The target is a bacterial protein of the glyoxalase/bleomycin resistance protein/dioxygenase family. The site was a largely hydrophobic stretch of β-strands, bordered by loops and scattered charges, and the binder was a 119-residue nanobody.

Target sequence: MELGQFSVGLKVKDIIKSKEFYETLGFIIDPKCGSIADKWLVLEKGTTVIGLFEGMFEANILTFNPPDVRAIEKHLKDNGIAFDTPTQGDSGPTHCVLKDPDDNSIMFDQF

Starting nanobody: QVQLAETGGGLVQPGGARTLSCAASESVFNFLFMGWYRQAPGKPRELVAEIAASGRTSYGDSLKGRFTISRDNAANTVNLQMNNLAPEDTALYYCNALRLADGEWHDYWGQGTQVTVSS

In silico complex, binder last:
Amino acid sequence: MELGQFSVGLKVKDIIKSKEFYETLGFIIDPKCGSIADKWLVLEKGTTVIGLFEGMFEANILTFNPPDVRAIEKHLKDNGIAFDTPTQGDSGPTHCVLKDPDDNSIMFDQF
Amino acid sequence: QVQLAETGGGLVQPGGARTLSCAASESVFNFLFMGWYRQAPGKPRELVAEIAASGRTSYGDSLKGRFTISRDNAANTVNLQMNNLAPEDTALYYCNALRLADGEWHDYWGQGTQVTVSS
């Protein structure tokens, strides 16, 4: 079961200060995703992807981009795990969201 | 409490165009996704188009090129431009938004706006 590319979306207080912090660690802004004006940025270093968002989301988000989100959803449901928002439809792009046992927010987002 | 209000539905000729608009009671940037789904009688609800907070767009199969989703920050709306409409596009169109607030996932739906393409 392929979970796909992982990224963490971090809730930040000041996206400019956070951007500068992660750039000091060697992260590079992905110019094709987000903007300071939208208060959302994506930073990359090697295979590590971090999203920064300022004031629009209340919690950090663990995000996966699977090739088949419906297969993941079915597997988790078969093992007694509930979703806060399920996938929509039988095929094509969709997402589903849930919380882990410690209330960490998780999103599976199929392109 | 978030509210989503759809406008722009109605009767349209085959080959015609129509723009649907969804107004949110909060800033459109407060949502991870906003988008449009549709449901025709006897069919499951299906994705039409969605736009992520980042600006990334996604479309249902075979709708890309005819349908375009966009955000209008000045109007605080998410709009769906529909071109070259056919009777198969007749459906109830719903605005949808996904938000993470107060440590909880919130999935909001509008009441829907009917688009009817005359035969």

The structures were all modeled, so every effect on binding here is a prediction rather than a measurement. Numbering runs sequentially along each chain, without an antibody scheme. Each mutant was built on and compared with the incumbent, the best design up to that point.

## Mutant 1: A53S/L98V

With A53S in CDR2 and L98V in CDR3, computed binding went down sharply. Binder A53 had only grazed target D38 and F57, while binder L98 had rested on target V97. One mutation added polarity and the other shortened a hydrophobic side chain, but no reliable pose emerged to show which mattered.

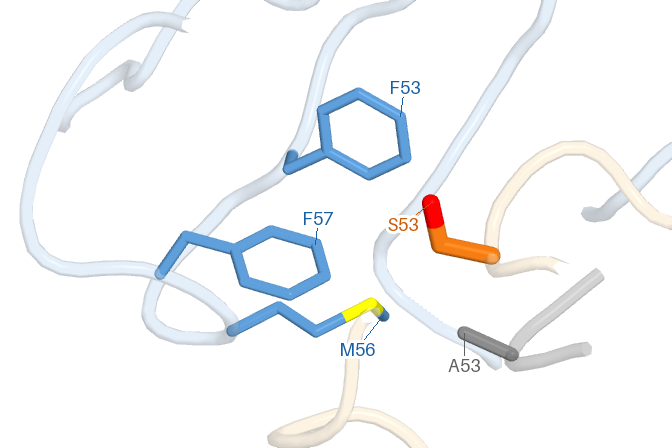
A53S beside target F53, M56 and F57, with the old side chain gray, the new one orange and target residues blue. Each close-up shows one of several predicted models, with close polar atoms joined by dashes; the text goes by what most predictions agree on, which may be fewer bonds.

## Mutant 2: F29S/A101S

F29S in CDR1 plus A101S in CDR3 was predicted to be beneficial, and became the incumbent. Binder F29 had leaned on target D38, whereas serine just brushed target M56. Binder position 101 stayed at the edge of target E58, though binder L100 lost its backbone hydrogen bond to that residue. Binder E50 was also no longer close to the like charge of target D109. Removing an aromatic ring from beside a carboxylate may have helped, but neither mutation was tested alone.

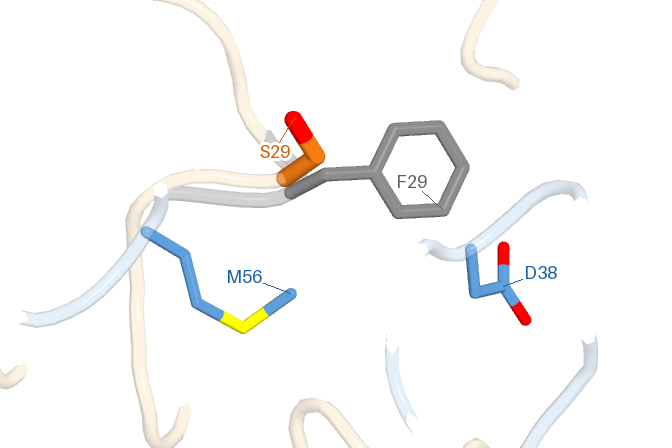
F29S with target D38 and M56.

## Mutant 3: V28I

V28I in CDR1 was predicted to be neutral and was not kept. Neither side chain made lasting contact with the target, so the extra methyl group apparently had nothing to fill.

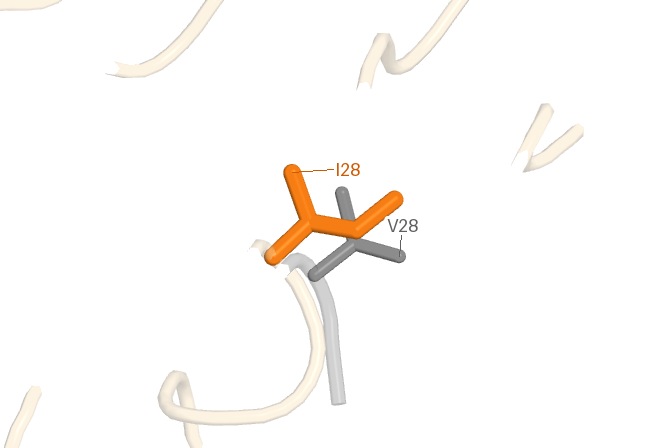
V28I, with no target residue near enough to draw.

## Mutant 4: S58N/W105M

Pairing S58N in CDR2 with W105M in CDR3 made predicted binding much weaker. Binder S58 had touched target P93. Binder W105 had spread across target I61, D84, V97, L98 and S105, and hydrogen-bonded to the backbone of target L98. The mutant could not be placed with confidence, and the lost indole was the likelier cause.

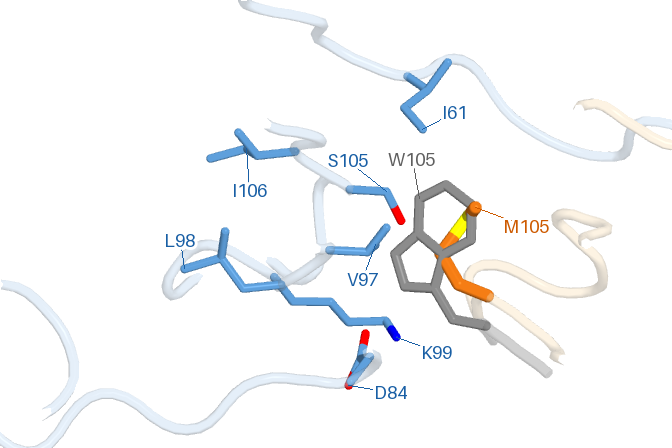
W105M among target I61, D84, V97, L98, K99 and S105.

## Mutant 5: S58N

S58N alone left computed binding essentially unchanged, so the incumbent stayed. Asparagine sat against target P93 as serine had, while binder E50 returned to the vicinity of target D109. This tolerance pointed to W105M as the trouble in the previous mutant.

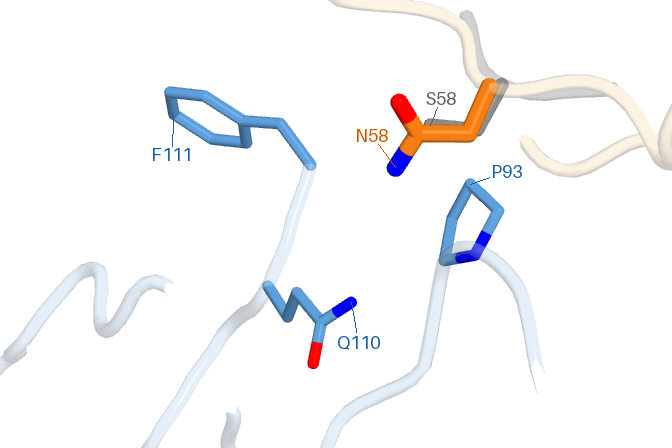
S58N near target P93, Q110 and F111.

## Mutant 6: S54P/S58N

The CDR2 pair S54P/S58N outperformed the incumbent in silico and replaced it. Proline kept the serine's contact with target W40 and its backbone hydrogen bond to target G34, and added packing against target C33. Since S58N alone had been neutral, proline probably supplied the gain: its ring offers nonpolar surface and may stiffen the loop.

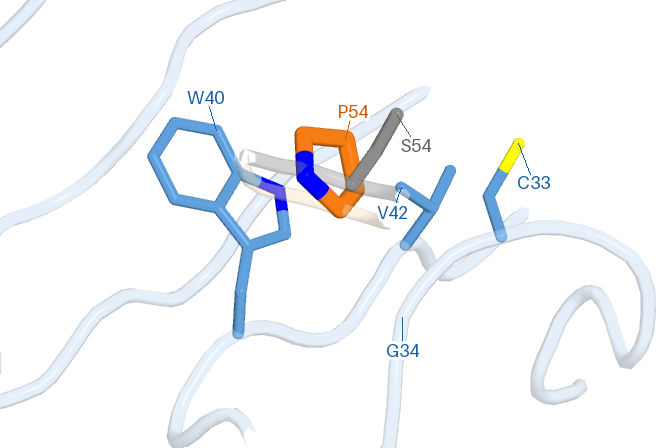
S54P with target C33, G34, W40 and V42.

## Mutant 7: F33P

F33P in CDR1 was predicted to destabilize the complex severely, and gave no dependable pose. Binder F33 had lain across target H95, M107 and D109. Proline cannot cover that much surface, and it may also have distorted the backbone.

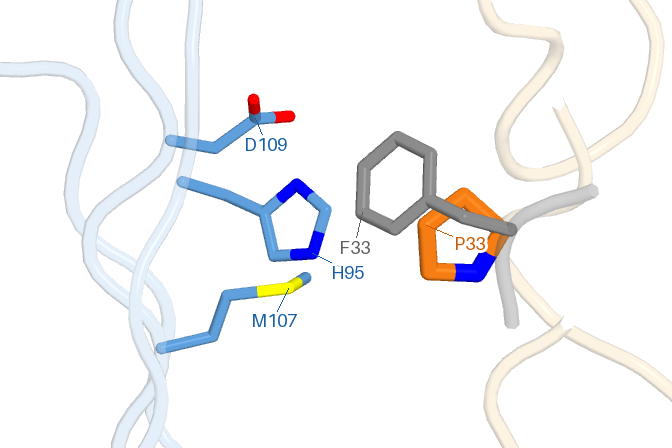
F33P facing target H95, M107 and D109.

## Mutant 8: P54N/L100P

For P54N in CDR2 with L100P in CDR3, predicted binding was far weaker. Asparagine retained target W40 but lost C33 and the hydrogen bond to G34. Binder L100 had nestled among target F57, A59, I61 and S105, whereas proline met only target E58. The salt bridge from binder E104 to target K99 also disappeared. Both positions gave up nonpolar packing, so either could have been responsible.

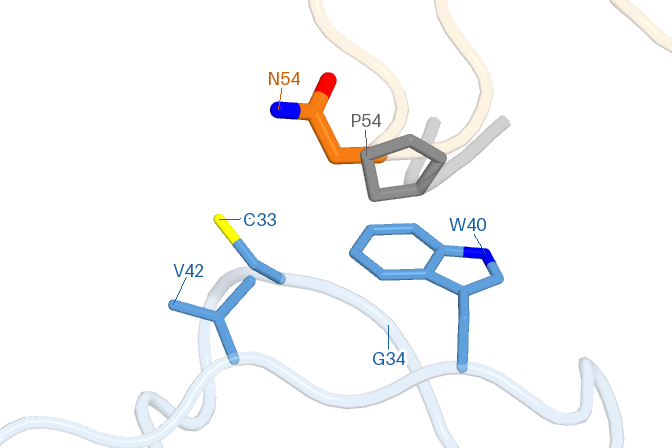
P54N with target C33, G34, W40 and V42.

## Mutant 9: L32R

L32R in CDR1 was predicted to be strongly deleterious. Leucine had occupied a hydrophobic patch formed by target W40, F57, I61 and M107. No trustworthy pose was found for arginine, plausibly because a long, charged side chain is costly to bury there.

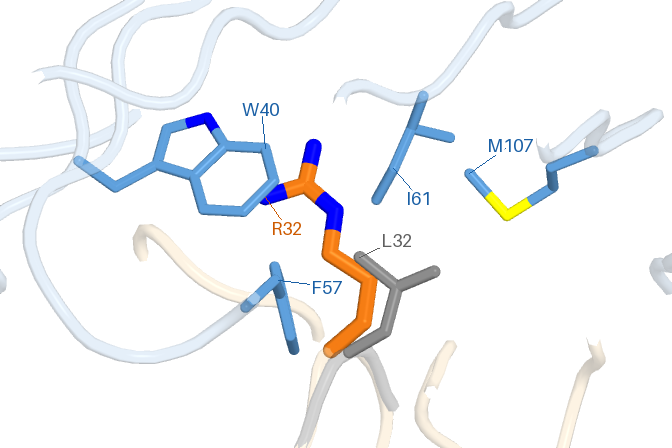
L32R laid onto the earlier design's pose, with target W40, F57, I61 and M107.

## Mutant 10: R99T

Computed binding went up with R99T in CDR3, making it the incumbent. Arginine had no persistent target contact, and threonine only skimmed target F57. Elsewhere, binder W105 gained packing on target K99 and binder L32 lost target I61. The benefit may have been indirect, with a compact β-branched residue settling the loop.

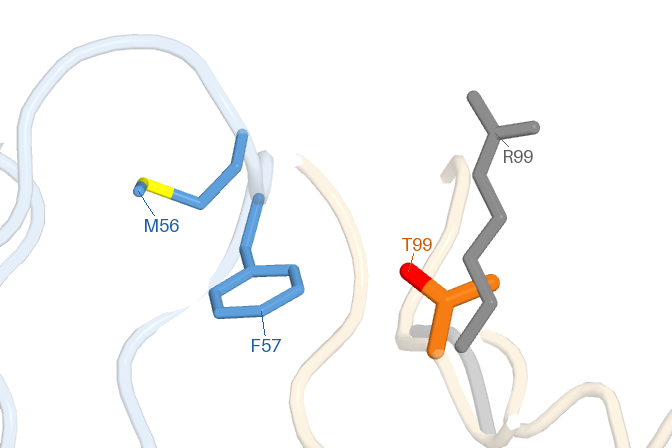
R99T near target M56 and F57.

## Mutant 11: M34V

M34V in CDR1 was predicted to stabilize the complex and was carried forward. Neither residue consistently touched the target. Binder E50 was no longer near target D109, binder P54 exchanged its hydrogen bond to target G34 for packing, and binder E104 lost its salt bridge to target K99. These mixed shifts did not clearly explain the gain. This position usually points into the nanobody core, so valine may have adjusted the support under the loops.

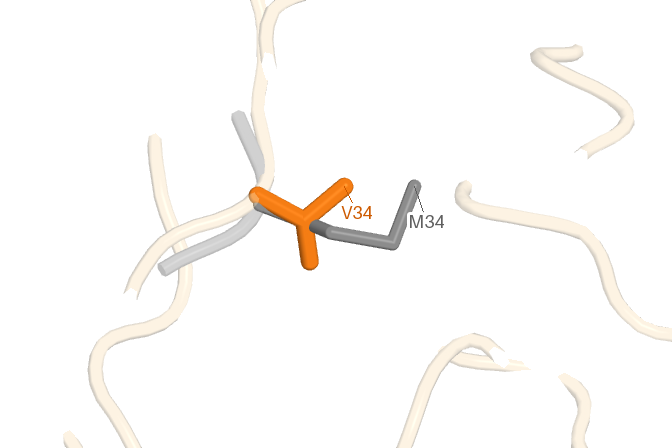
M34V, with no target residue close enough to show.

## Mutant 12: E50Y/W105Q

Combining E50Y in CDR2 with W105Q in CDR3 sent computed binding steeply down. Binder E50 had scarcely reached target H95, while binder W105 had covered the patch around target I61, V97 and K99. Glutamine can donate a hydrogen bond but lacks the indole's broad face. With no credible pose and two mutations, a contribution from tyrosine could not be excluded.

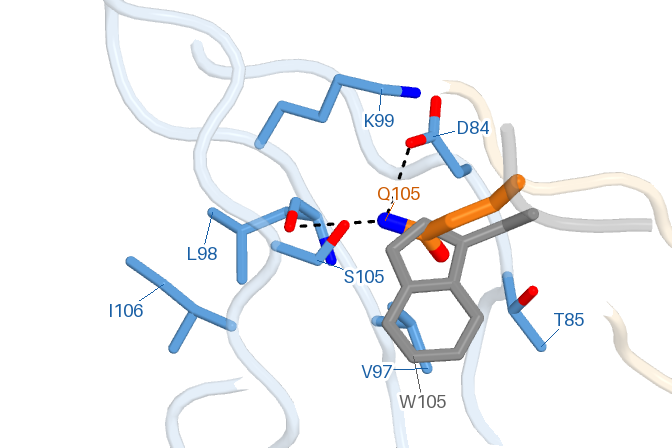
W105Q among target D84, T85, V97, L98, K99 and S105.

## Mutant 13: F31Y/N58A

F31Y in CDR1 with N58A in CDR2 underperformed in silico. Tyrosine grazed target F57 just as phenylalanine had, and alanine still met target P93. Binder E50 was again near target D109, and binder P54 regained its hydrogen bond to target G34. Those small changes left the loss unexplained.

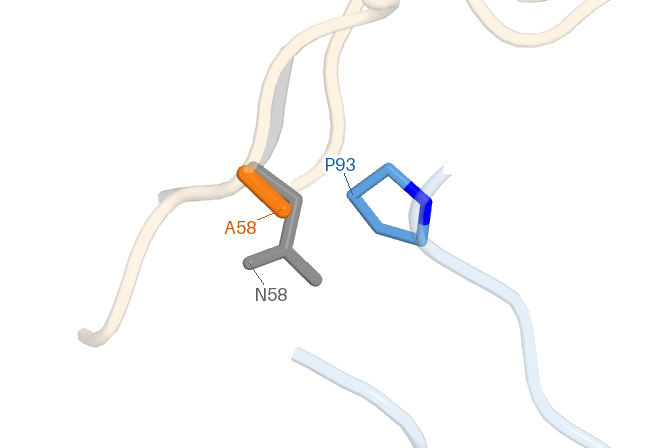
N58A against target P93.

## Mutant 14: W105M

On its own, W105M in CDR3 was predicted to be highly deleterious. Methionine held on to target D84 and V97 but lost I61, L98, K99, S105 and the backbone hydrogen bond. Binder L98 also slipped from target V97 to T85, and binder L100 left target S105. Hydrophobicity alone was evidently insufficient: the indole seemed to provide shape, a hydrogen-bond donor and support for its neighbors.

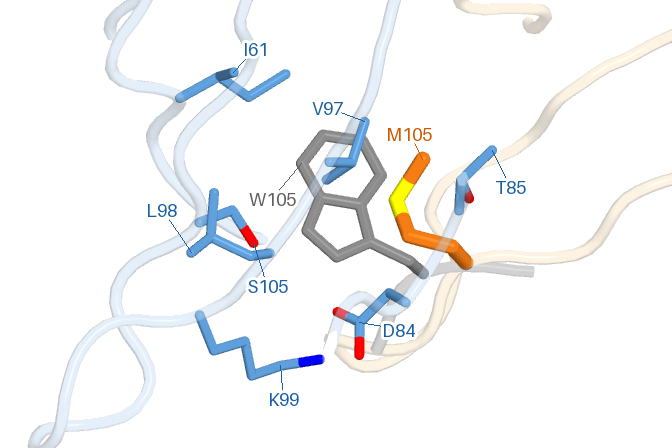
W105M with target I61, D84, T85, V97, L98, K99 and S105.

## Mutant 15: L98G

Predicted binding was much weaker after L98G in CDR3. Glycine lost the contact with target V97, and binder W105 lost both target I61 and its backbone hydrogen bond. A restored salt bridge from binder E104 to target K99 and a new hydrogen bond from binder D107 to target T85 did not compensate. The leucine probably helped position the tryptophan as well as packing on the target.

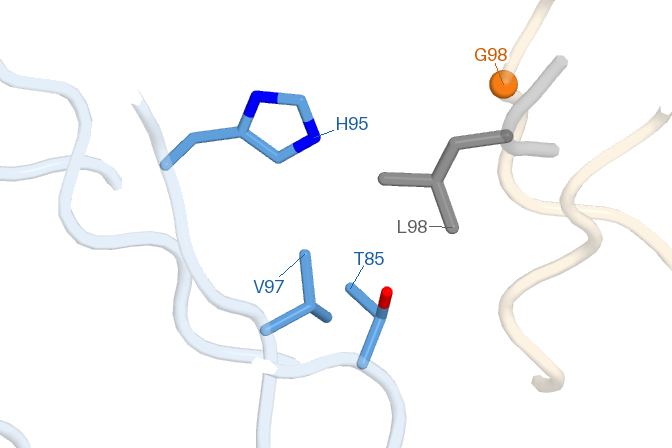
L98G near target T85, H95 and V97.

## Mutant 16: P54S/T99R

P54S in CDR2 with T99R in CDR3, both returns to starting residues, underperformed by a wide margin in silico. Serine touched target W40 and hydrogen-bonded to G34 but lost C33. Arginine again found no stable partner, and binder W105 lost target K99. This agreed with the earlier gains at these positions, without separating their shares.

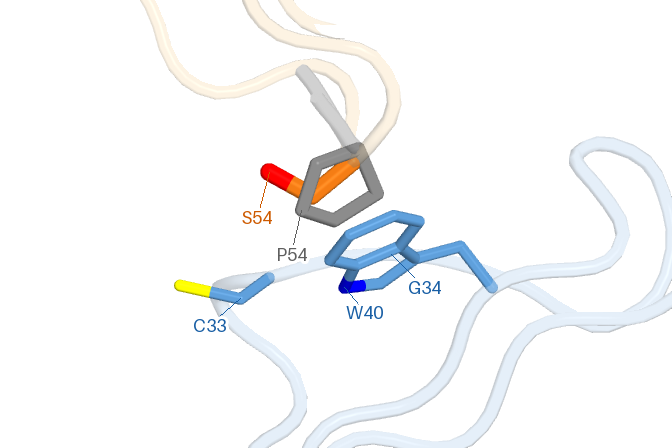
P54S with target C33, G34 and W40.

## Mutant 17: N30L/L100K

With N30L in CDR1 and L100K in CDR3, computed binding went down. Binder N30 had packed against target M56, whereas leucine only brushed target G55 and M56. Lysine made glancing contacts with target F57, E58, A59 and S105 and missed I61, while binder W105 lost its backbone hydrogen bond. A charge in the leucine's nonpolar niche was the more plausible cause, though it was not isolated.

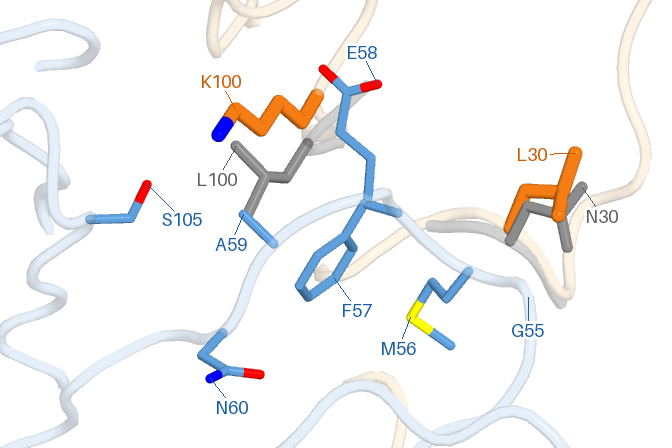
L100K and N30L along target G55, M56, F57, E58, A59, N60 and S105.

## Mutant 18: N30G

N30G in CDR1 made no appreciable difference to predicted binding, and the incumbent stood. Glycine merely skirted target M56 and F57, suggesting that the asparagine's packing on target M56 contributed little.

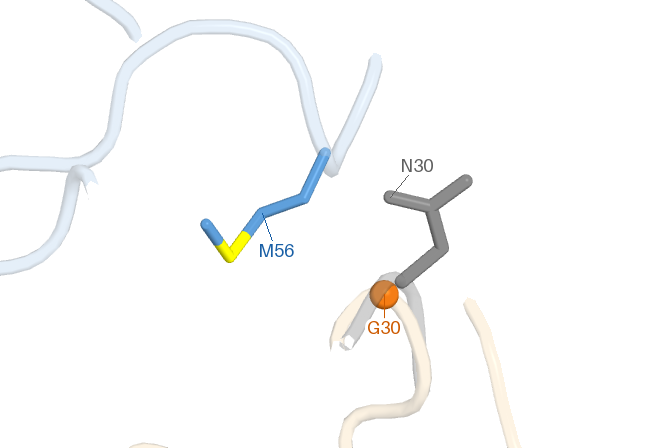
N30G beside target M56.

## The final design

The best design overall was mutant 11, carrying F29S/M34V/S54P/S58N/R99T/A101S. Its predicted binding was far stronger than that of the starting nanobody, and its interface was modeled with confidence.

Final sequence: QVQLAETGGGLVQPGGARTLSCAASESVSNFLFVGWYRQAPGKPRELVAEIAAPGRTNYGDSLKGRFTISRDNAANTVNLQMNNLAPEDTALYYCNALTLSDGEWHDYWGQGTQVTVSS

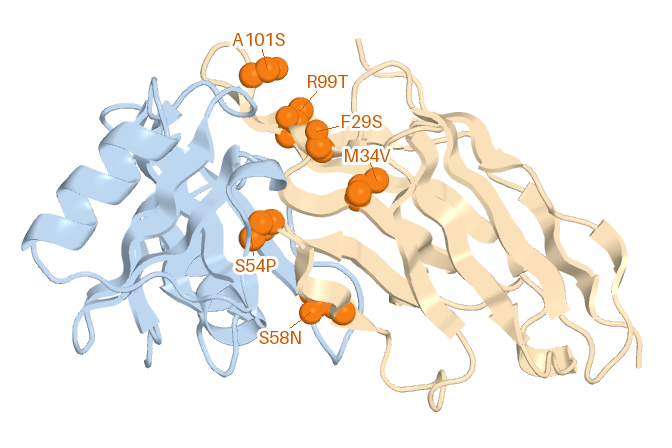
The final complex, with the target pale blue, the binder pale orange and side chains that differ from the start as orange spheres.

## What this target wants

The predictions favored well-fitted hydrophobic side chains on the target's strands. In CDR3, that meant tryptophan at 105, covering target I61 and V97 and hydrogen-bonding to the target L98 backbone, supported by leucine at 98 and probably at 100. In CDR1, it meant leucine at 32 against target W40, F57 and M107, and phenylalanine at 33 over target H95 and M107. In CDR2, proline at 54 suited target C33 and W40. Binder R56 retained a salt bridge to target D109, although its importance was never tested.

Away from the main contacts, the models preferred threonine at binder position 99, valine at 34, and serines at 29 and 101 as a pair. Positions 28, 30 and 58 each tolerated a substitution. The predictions argued against shrinking binder W105 or L98, replacing binder F33 with proline, and putting a charge at position 32 or, less certainly, 100. Extra polar contacts at the rim did not make up for lost central packing.